User: The target is YcfA-like protein: MGSKYPVLTPEEIIKLLEKFGFEKVSQKGSHVKYKKIGNPSRIVIIPMHKEIAKGTFKSILEQASIKLDDFLAQL
The starting minibinder is: MKIIKKLEKLIEELKKENFGPLSIVVIVLNKFMEYLDSTGKPNKIKKVEKLIDDARDYFDKNPEISPGDEKFDKIQKKLLEKIKKIEEQ

Structure prediction before any mutation:
């Protein structure tokens, strides 16, 4: 497991996604839907249990189409 | 037809990257929404967003499914069929 991706809490990831224009739109069970309005809108689904594993963080960035360096610059 | 092959290839690549099954579906469907917008078909995007909502509901109720499972292969096939139908409308 490389250390390229830090281990962040769901709350830390959400705060950063909000800086990129994502807003909460719904929650179903343990998964929360965030949406960035655009043409087209972009959707991110986040598991809200405990600490987010590095693989989950990578997938959230892929869903959001955000580069890791750009995301980390907003910490 | 080319978009379907691209999305199928993307699914196979994502299965190798240790992503969860719901993450794979959302990544693929976001790419399909980009395609629909870029080809002048934004009226179809609501159908794709509904597929994302349906996938969230399904995997929340079926948390044991992994991308290597036979069940996911069936889900992948059905997803691509739905994408094809939306694209062809």
């Amino acid at each position: 497991m490389g250390s390229k991706y830090p281990v962040l809490t769901p709350e830390e990831i959400i705060k950063l996604l909000e800086k990129f224009g994502f807003e909460k739109v719904s929650q179903k069970g343990s998964h929360v839907k965030y949406k960035k309005i655009g043409n087209p809108s972009r959707i991110v689904i986040i598991p809200m249990h405990k600490e987010i594993a590095k693989g989950t963080f990578k997938s959230i960035l892929e869903q959001a189409s955000i580069k890791l360096d750009d995301f980390l610059a907003q910490l | 037809m080319k978009i379907i092959k691209k999305l199928e290839k993307l699914i196979e690549e994502l299965k190798k990257e240790n992503f969860g099954p719901l993450s794979i579906v959302v990544i693929v469907l976001n790419k399909f929404m980009e395609y629909l917008d870029s080809t002048g078909k934004p009226n179809k995007i609501k159908k794709v967003e509904k597929l994302i909502d349906d996938a969230r509901d399904y995997f929340d109720k079926n948390p044991e499914i992994s991308p290597g499972d036979e069940k996911f292969d069936k889900i992948q096939k059905k997803l691509l069929e739905k994408i094809k139908k939306i694209e062809e409308q």

Reply: The structures here are computed rather than measured, so every effect on binding is a prediction.

User: Is V26T favourable or unfavourable for binding?

Reply: Neither; it is predicted to be neutral, so the starting design remains the template. Val26, in the binder's second helix, rests against the target's Ile45 and Gln63. Threonine keeps these neighbours and also reaches Ile43. Its similar size and branched shape probably make it an easy substitute.

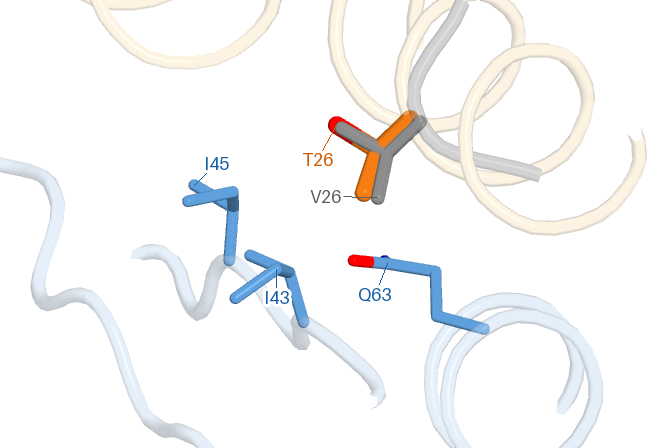
V26T beside the target's Ile43, Ile45 and Gln63, with the old side chain gray, the new one orange and target residues blue. In every panel, a dashed line is a polar contact in that particular model; the text counts only contacts that most of the models share.

User: Do I27R, E49V and I52V together improve, impair or maintain binding?

Reply: They likely impair it severely, and the template stays. The binder's Ile27 lies against the target's Glu62 and Gln63. In the third helix, binder Glu49 forms a salt bridge with target Lys35 and joins binder Ile52 in covering target Ile43. The variant has no reliable docked structure, so the damage cannot be traced to one replacement.

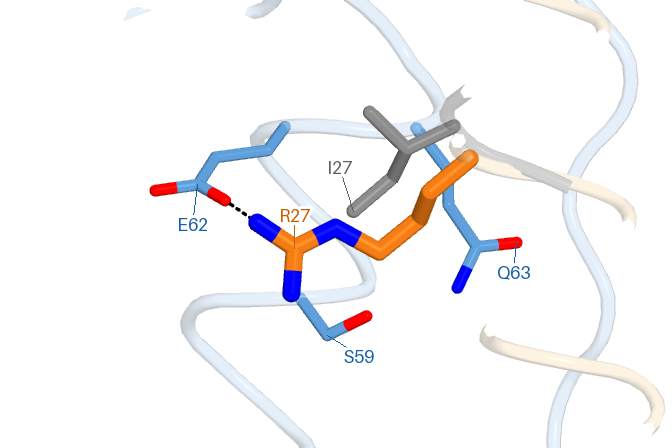
I27R with the target's Ser59, Glu62 and Gln63.

User: Would D53G disrupt binding?

Reply: Yes, predicted binding weakens, so it is dropped. Asp53, in the binder's third helix, pairs with the target's Lys33, whereas glycine makes no lasting contact. Losing that charge pair probably matters, and glycine may also loosen the helix. New contacts from binder Met33 to target Ile43 and binder Asp60 to target Ser30 do not compensate.

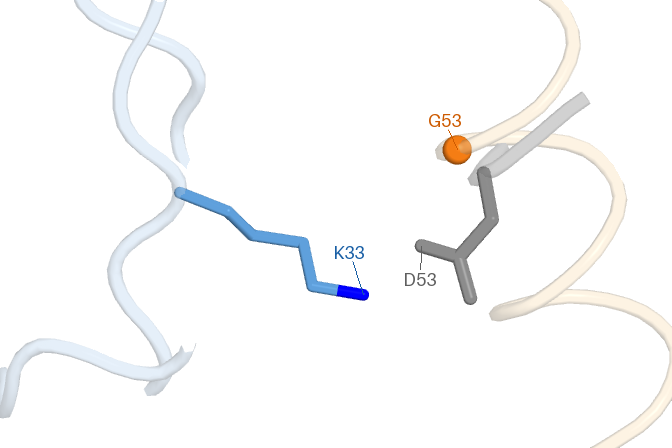
D53G with the target's Lys33.

User: What do I27M, E34V and R56P do to binding?

Reply: They are predicted to impair it greatly and are discarded. Besides changing Ile27, they remove binder Glu34's salt bridge to target Arg42. They also replace binder Arg56, which hydrogen-bonds to target Ser26 and lies along Lys28, His31 and Ile45. Proline could distort the third helix, but with no dependable model of the complex, that is conjecture.

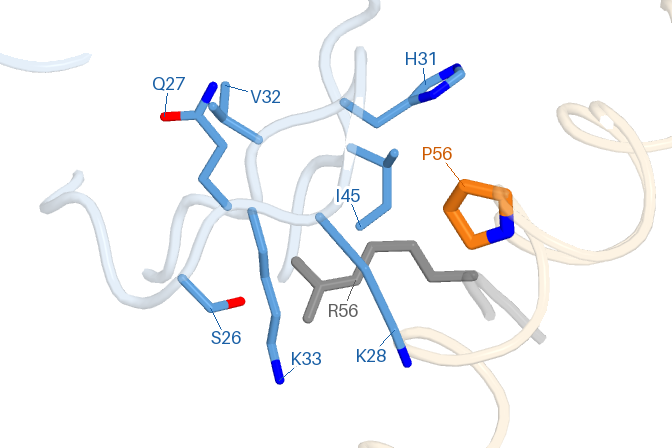
R56P with nearby target residues, including Ser26, Lys28, His31 and Ile45.

User: True or false: L22Y, S23A, I27L and E49R change binding very little.

Reply: False; predicted binding deteriorates sharply, and the template stands. Binder Leu22 sits against the target's His31 and Ile45, and binder Ser23 hydrogen-bonds to its Ser59 and Gln63. Tyrosine might crowd the former site, while arginine at binder position 49 might repel target Lys35. The variant's placement is too uncertain to tell.

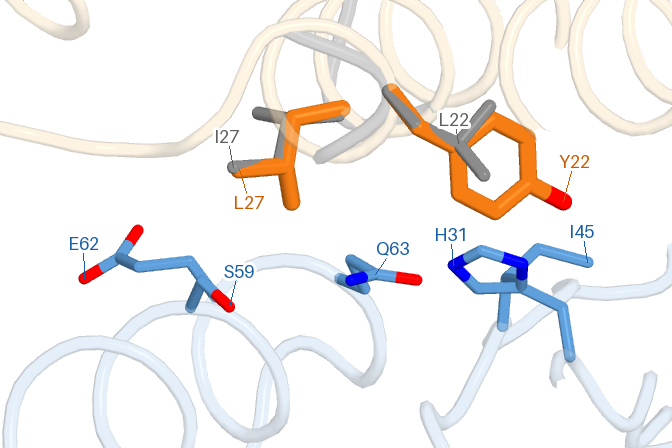
I27L and L22Y laid onto the earlier design's pose, near the target's His31, Ile45, Ser59, Glu62 and Gln63.

User: With D37N, is binding increased, decreased or unchanged?

Reply: Increased, by prediction, and this variant becomes the template. Asp37, late in the binder's second helix, touches the target's loop at Asn39 and Pro40. Asparagine preserves that fit and adds a hydrogen bond to the Asn39 backbone. Its amide can donate a hydrogen bond where a charged aspartate cannot, which plausibly explains the gain.

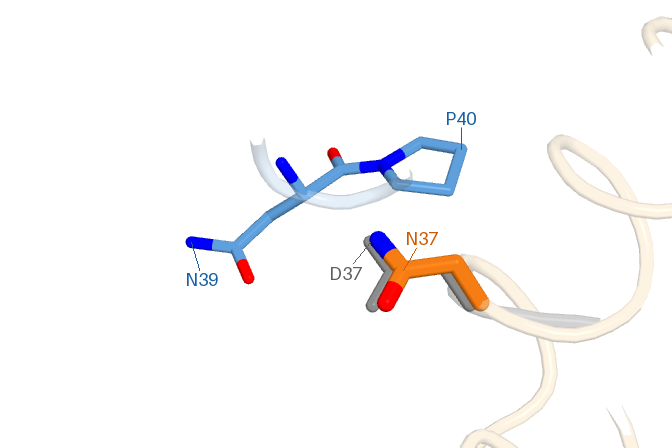
D37N with the target's Asn39 and Pro40.

User: Are S23A, V26T and D60T favourable or unfavourable together?

Reply: Favourable in the prediction, and all three enter the template. Binder Ala23 gives up serine's hydrogen bonds and only grazes target Ser59 and Gln63, while binder Thr26 again reaches target Ile43. In the binder's third helix, Thr60 loses aspartate's bond to the target's Ser30 backbone, retains one to His31 and meets Lys28. V26T looked neutral alone, but the source of the gain is unresolved.

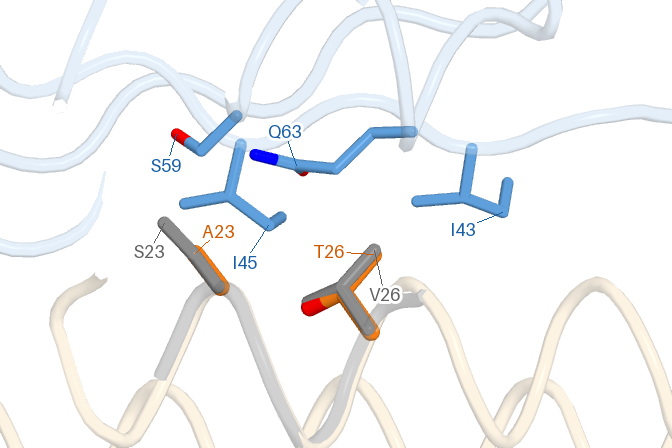
V26T and S23A with the target's Ile43, Ile45, Ser59 and Gln63.

User: Would you expect R56V, D57A and E88N to improve, impair or maintain binding?

Reply: They likely maintain it, so the template is unchanged. Of binder Arg56's partners on the target, valine keeps only Ile45. Binder Ala57 still touches target Lys28 but lacks aspartate's salt bridge, and binder position 88 is off the interface. These polar contacts seem dispensable, unless gains and losses cancel.

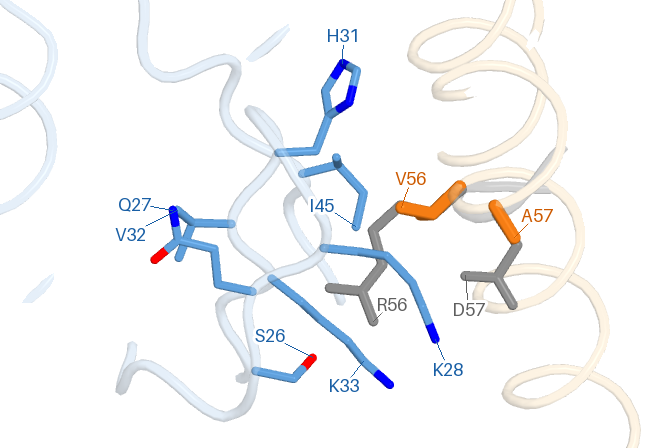
R56V and D57A with target residues including Ser26, Lys28, His31 and Ile45.

User: Would F19L, T26H and E34Y disrupt binding?

Reply: Yes, the predicted disruption is severe, and none is kept. The binder's loop residue Phe19 covers the target helix at Lys58, Ser59 and Glu62, and leucine offers less surface. Histidine may be too large for Thr26's place beside target Ile43 and Ile45, and tyrosine lacks Glu34's charge for target Arg42. No credible complex emerges to separate these possibilities.

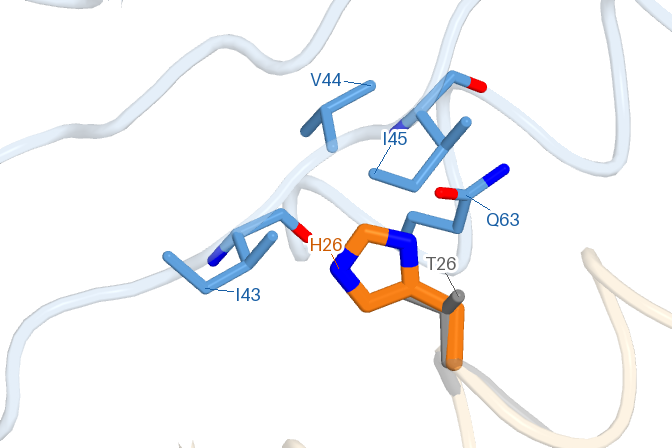
T26H laid onto the earlier design's pose, near the target's Ile43, Val44, Ile45 and Gln63.

User: What do E17K, F19Y and L22I do to binding?

Reply: They are predicted to enhance it, giving a new template. In the binder's first helix, position 17 switches its salt bridge from target Lys58 to Glu62. Binder Tyr19 still covers target Lys58 and Ser59 and now hydrogen-bonds to Glu62, while binder Ile22 retains leucine's contacts with target His31 and Ile45. Engaging Glu62 with both a positive charge and a hydroxyl may help, though no replacement is tested alone.

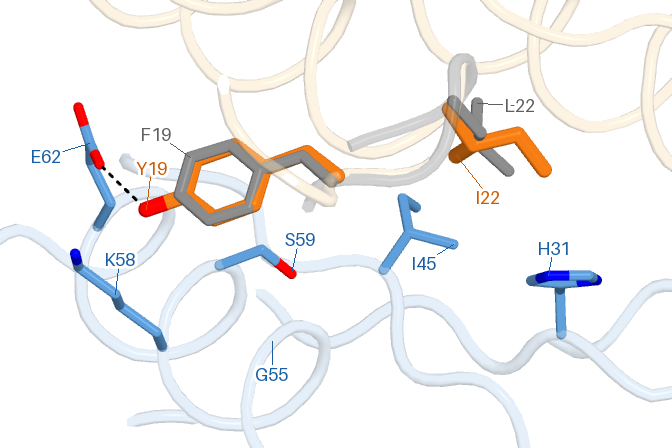
F19Y and L22I with target residues including His31, Ile45, Lys58, Ser59 and Glu62.

User: True or false: K2S, K9L, R56V and S66G change binding very little.

Reply: False; predicted binding improves, and all four join the template. Binder Val56 again keeps only target Ile45, which binder Thr26 also settles against. Binder positions 2, 9 and 66 have no persistent target contact before or after, so they may act through the fold. R56V also appeared in a neutral variant, and the contacts do not explain this gain.

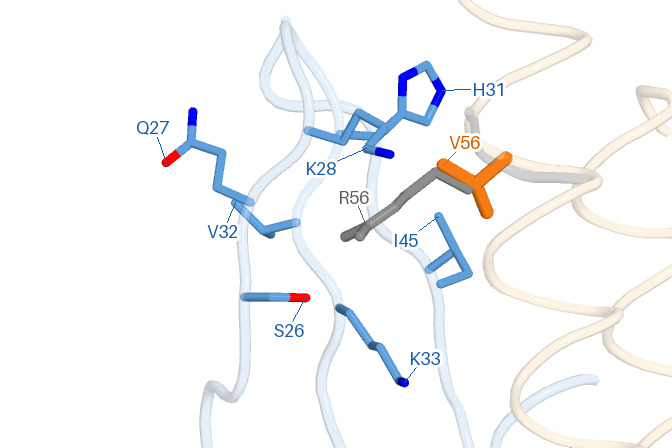
R56V with target residues including Ser26, Lys28, His31 and Ile45.

User: With K17S, A23P, V56N and D57G, is binding increased, decreased or unchanged?

Reply: Decreased in the model, so the template holds. Binder Ser17 and Gly57 lose the salt bridges to target Glu62 and Lys28, respectively. Binder Pro23 touches target Ser59. Binder Asn56 puts a polar group against target Ile45, and binder Ile52 loses touch with that residue. Proline and glycine may also unsettle their helices, so several causes are possible.

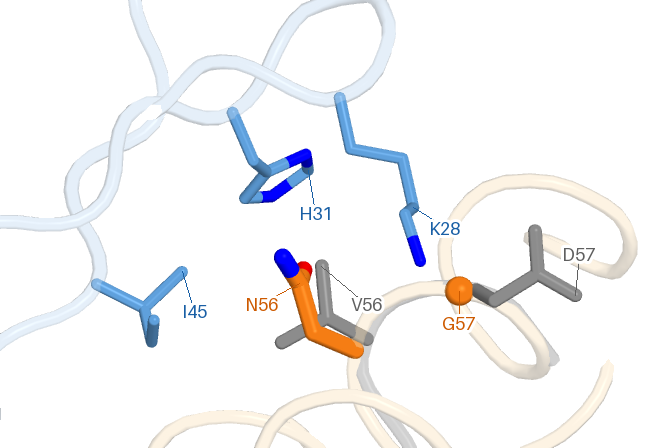
V56N and D57G with the target's Lys28, His31 and Ile45.

User: Is E49L favourable or unfavourable?

Reply: Neither; the prediction looks neutral, and the template keeps Glu49. Leucine trades the salt bridge with target Lys35 for nonpolar contact with target Ile43, while binder Ile52 slips off target Ile45. These changes may roughly balance.

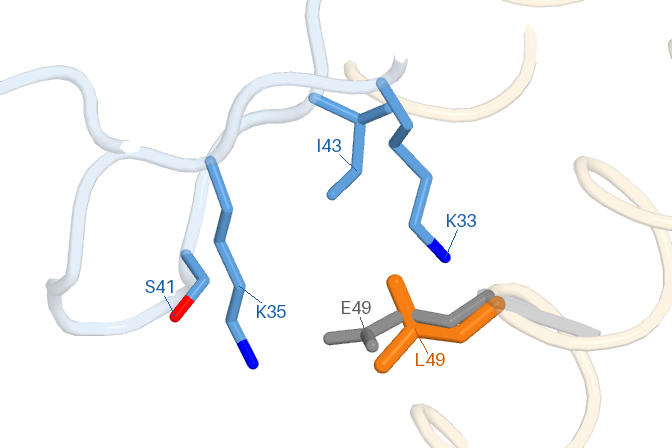
E49L with the target's Lys33, Lys35, Ser41 and Ile43.

User: Do K17E, V56Y and T60N improve, impair or maintain binding?

Reply: They likely impair it greatly and are set aside. Binder Glu17 pairs with target Lys58 instead of Glu62. Binder Tyr56 spreads across target Lys28, His31, Lys33 and Ile45, adding backbone hydrogen bonds, and binder Asn60 bonds to target Lys28 and His31. However, binder Thr26 and Ile52 leave target Ile45, and binder Tyr19 leaves target Lys58. The new contacts may come at the expense of the central fit.

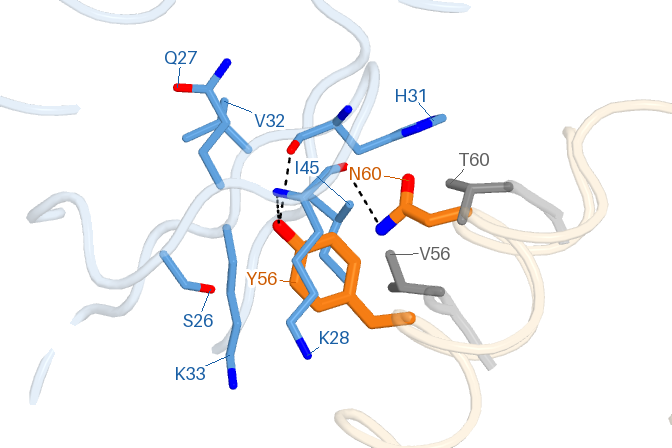
V56Y and T60N with target residues including Lys28, His31, Lys33 and Ile45.

User: Would A23L disrupt binding?

Reply: Yes, predicted binding falls steeply, so Ala23 stays. Leucine presses against target Ser59 and Gln63, which alanine only skims. Meanwhile, the binder's Lys17, Asn30 and Met33 lose contacts with the target's Glu62, Arg42 and Pro40, respectively. The larger side chain probably acts as a wedge, shifting the second helix.

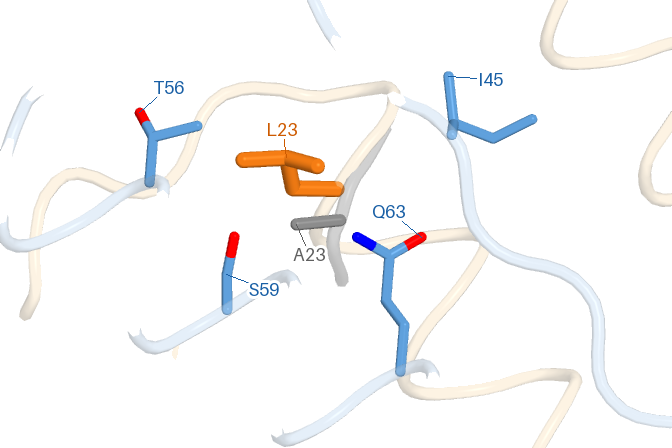
A23L with the target's Ile45, Thr56, Ser59 and Gln63.

User: What do A23L, M33Y, E34D and D53E do to binding?

Reply: They are expected to impair it severely and are not adopted. Tyrosine adds bulk where binder Met33 meets target Pro40, and the acidic replacements alter the reach toward target Arg42 and Lys33. The model finds no convincing arrangement. A23L is damaging alone, so the others cannot be judged.

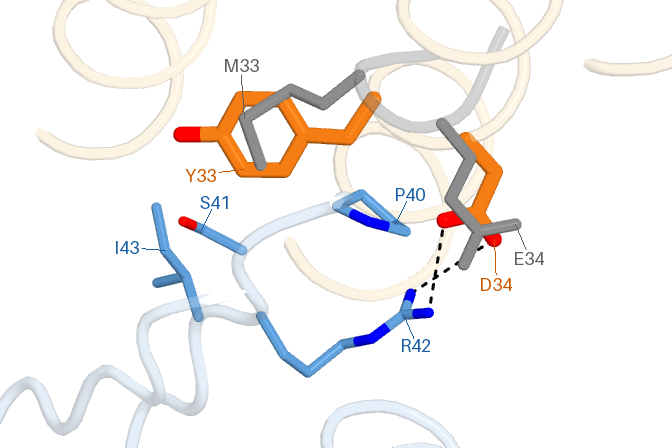
M33Y and E34D with the target's Pro40, Ser41, Arg42 and Ile43.

User: True or false: I22V, A23L, N30D and E49Y change binding very little.

Reply: False; predicted binding deteriorates greatly, leaving the template as it is. Binder Asn30 hydrogen-bonds to the backbone of target Ile43 and Gln63, and aspartate would lack its donor group. Valine shortens binder Ile22, and tyrosine removes the charge facing target Lys35. The docking is again unreliable, and A23L could account for the loss by itself.

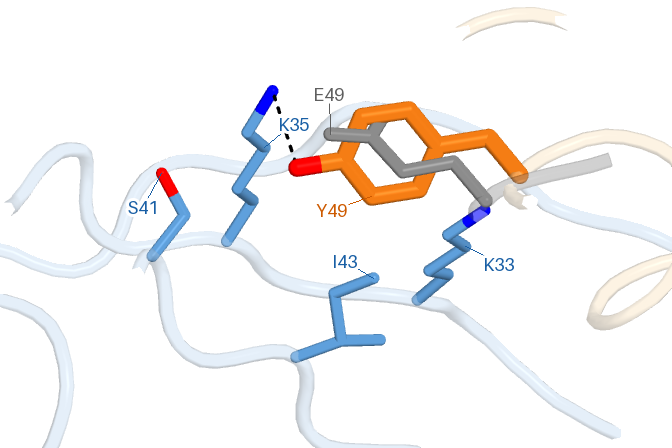
E49Y with the target's Lys33, Lys35, Ser41 and Ile43.

User: Which design is best overall, and what does this target want?

Reply: The best carries K2S, K9L, E17K, F19Y, L22I, S23A, V26T, D37N, R56V, D60T and S66G. It is predicted to bind far better than the starting design, with a confidently modelled interface.

Its sequence is: MSIIKKLELLIEELKKKNYGPIAIVTIVLNKFMEYLNSTGKPNKIKKVEKLIDDAVDYFTKNPEIGPGDEKFDKIQKKLLEKIKKIEEQ

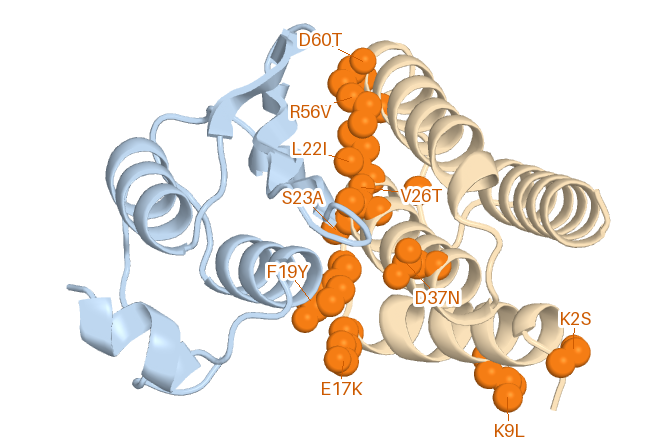
The whole final complex, with the target pale blue, the binder pale orange and side chains that differ from the start as orange spheres.

The predictions favor compact, branched side chains at binder positions 22, 26, 52 and 56, around the target's Ile43 and Ile45. The target's helix is met by binder Lys17, Tyr19 and Ile27, with a small residue at position 23. Binder Asn30 and Asn37 supply hydrogen bonds to the target's backbone, and binder Met33 covers target Pro40.

Acidic residues at binder positions 34, 49, 53 and 57 face the target's Arg42, Lys35, Lys33 and Lys28. Asp53 has the clearest support, while the charges at 49 and 57 look replaceable.

The predictions argue most directly against leucine at binder position 23 and glycine at 53. Helical prolines and large rings at binder positions 22, 26 or 56 also fare poorly, though only in combinations. Extra contacts appear to be worth little when they displace the binder from the target's central isoleucines.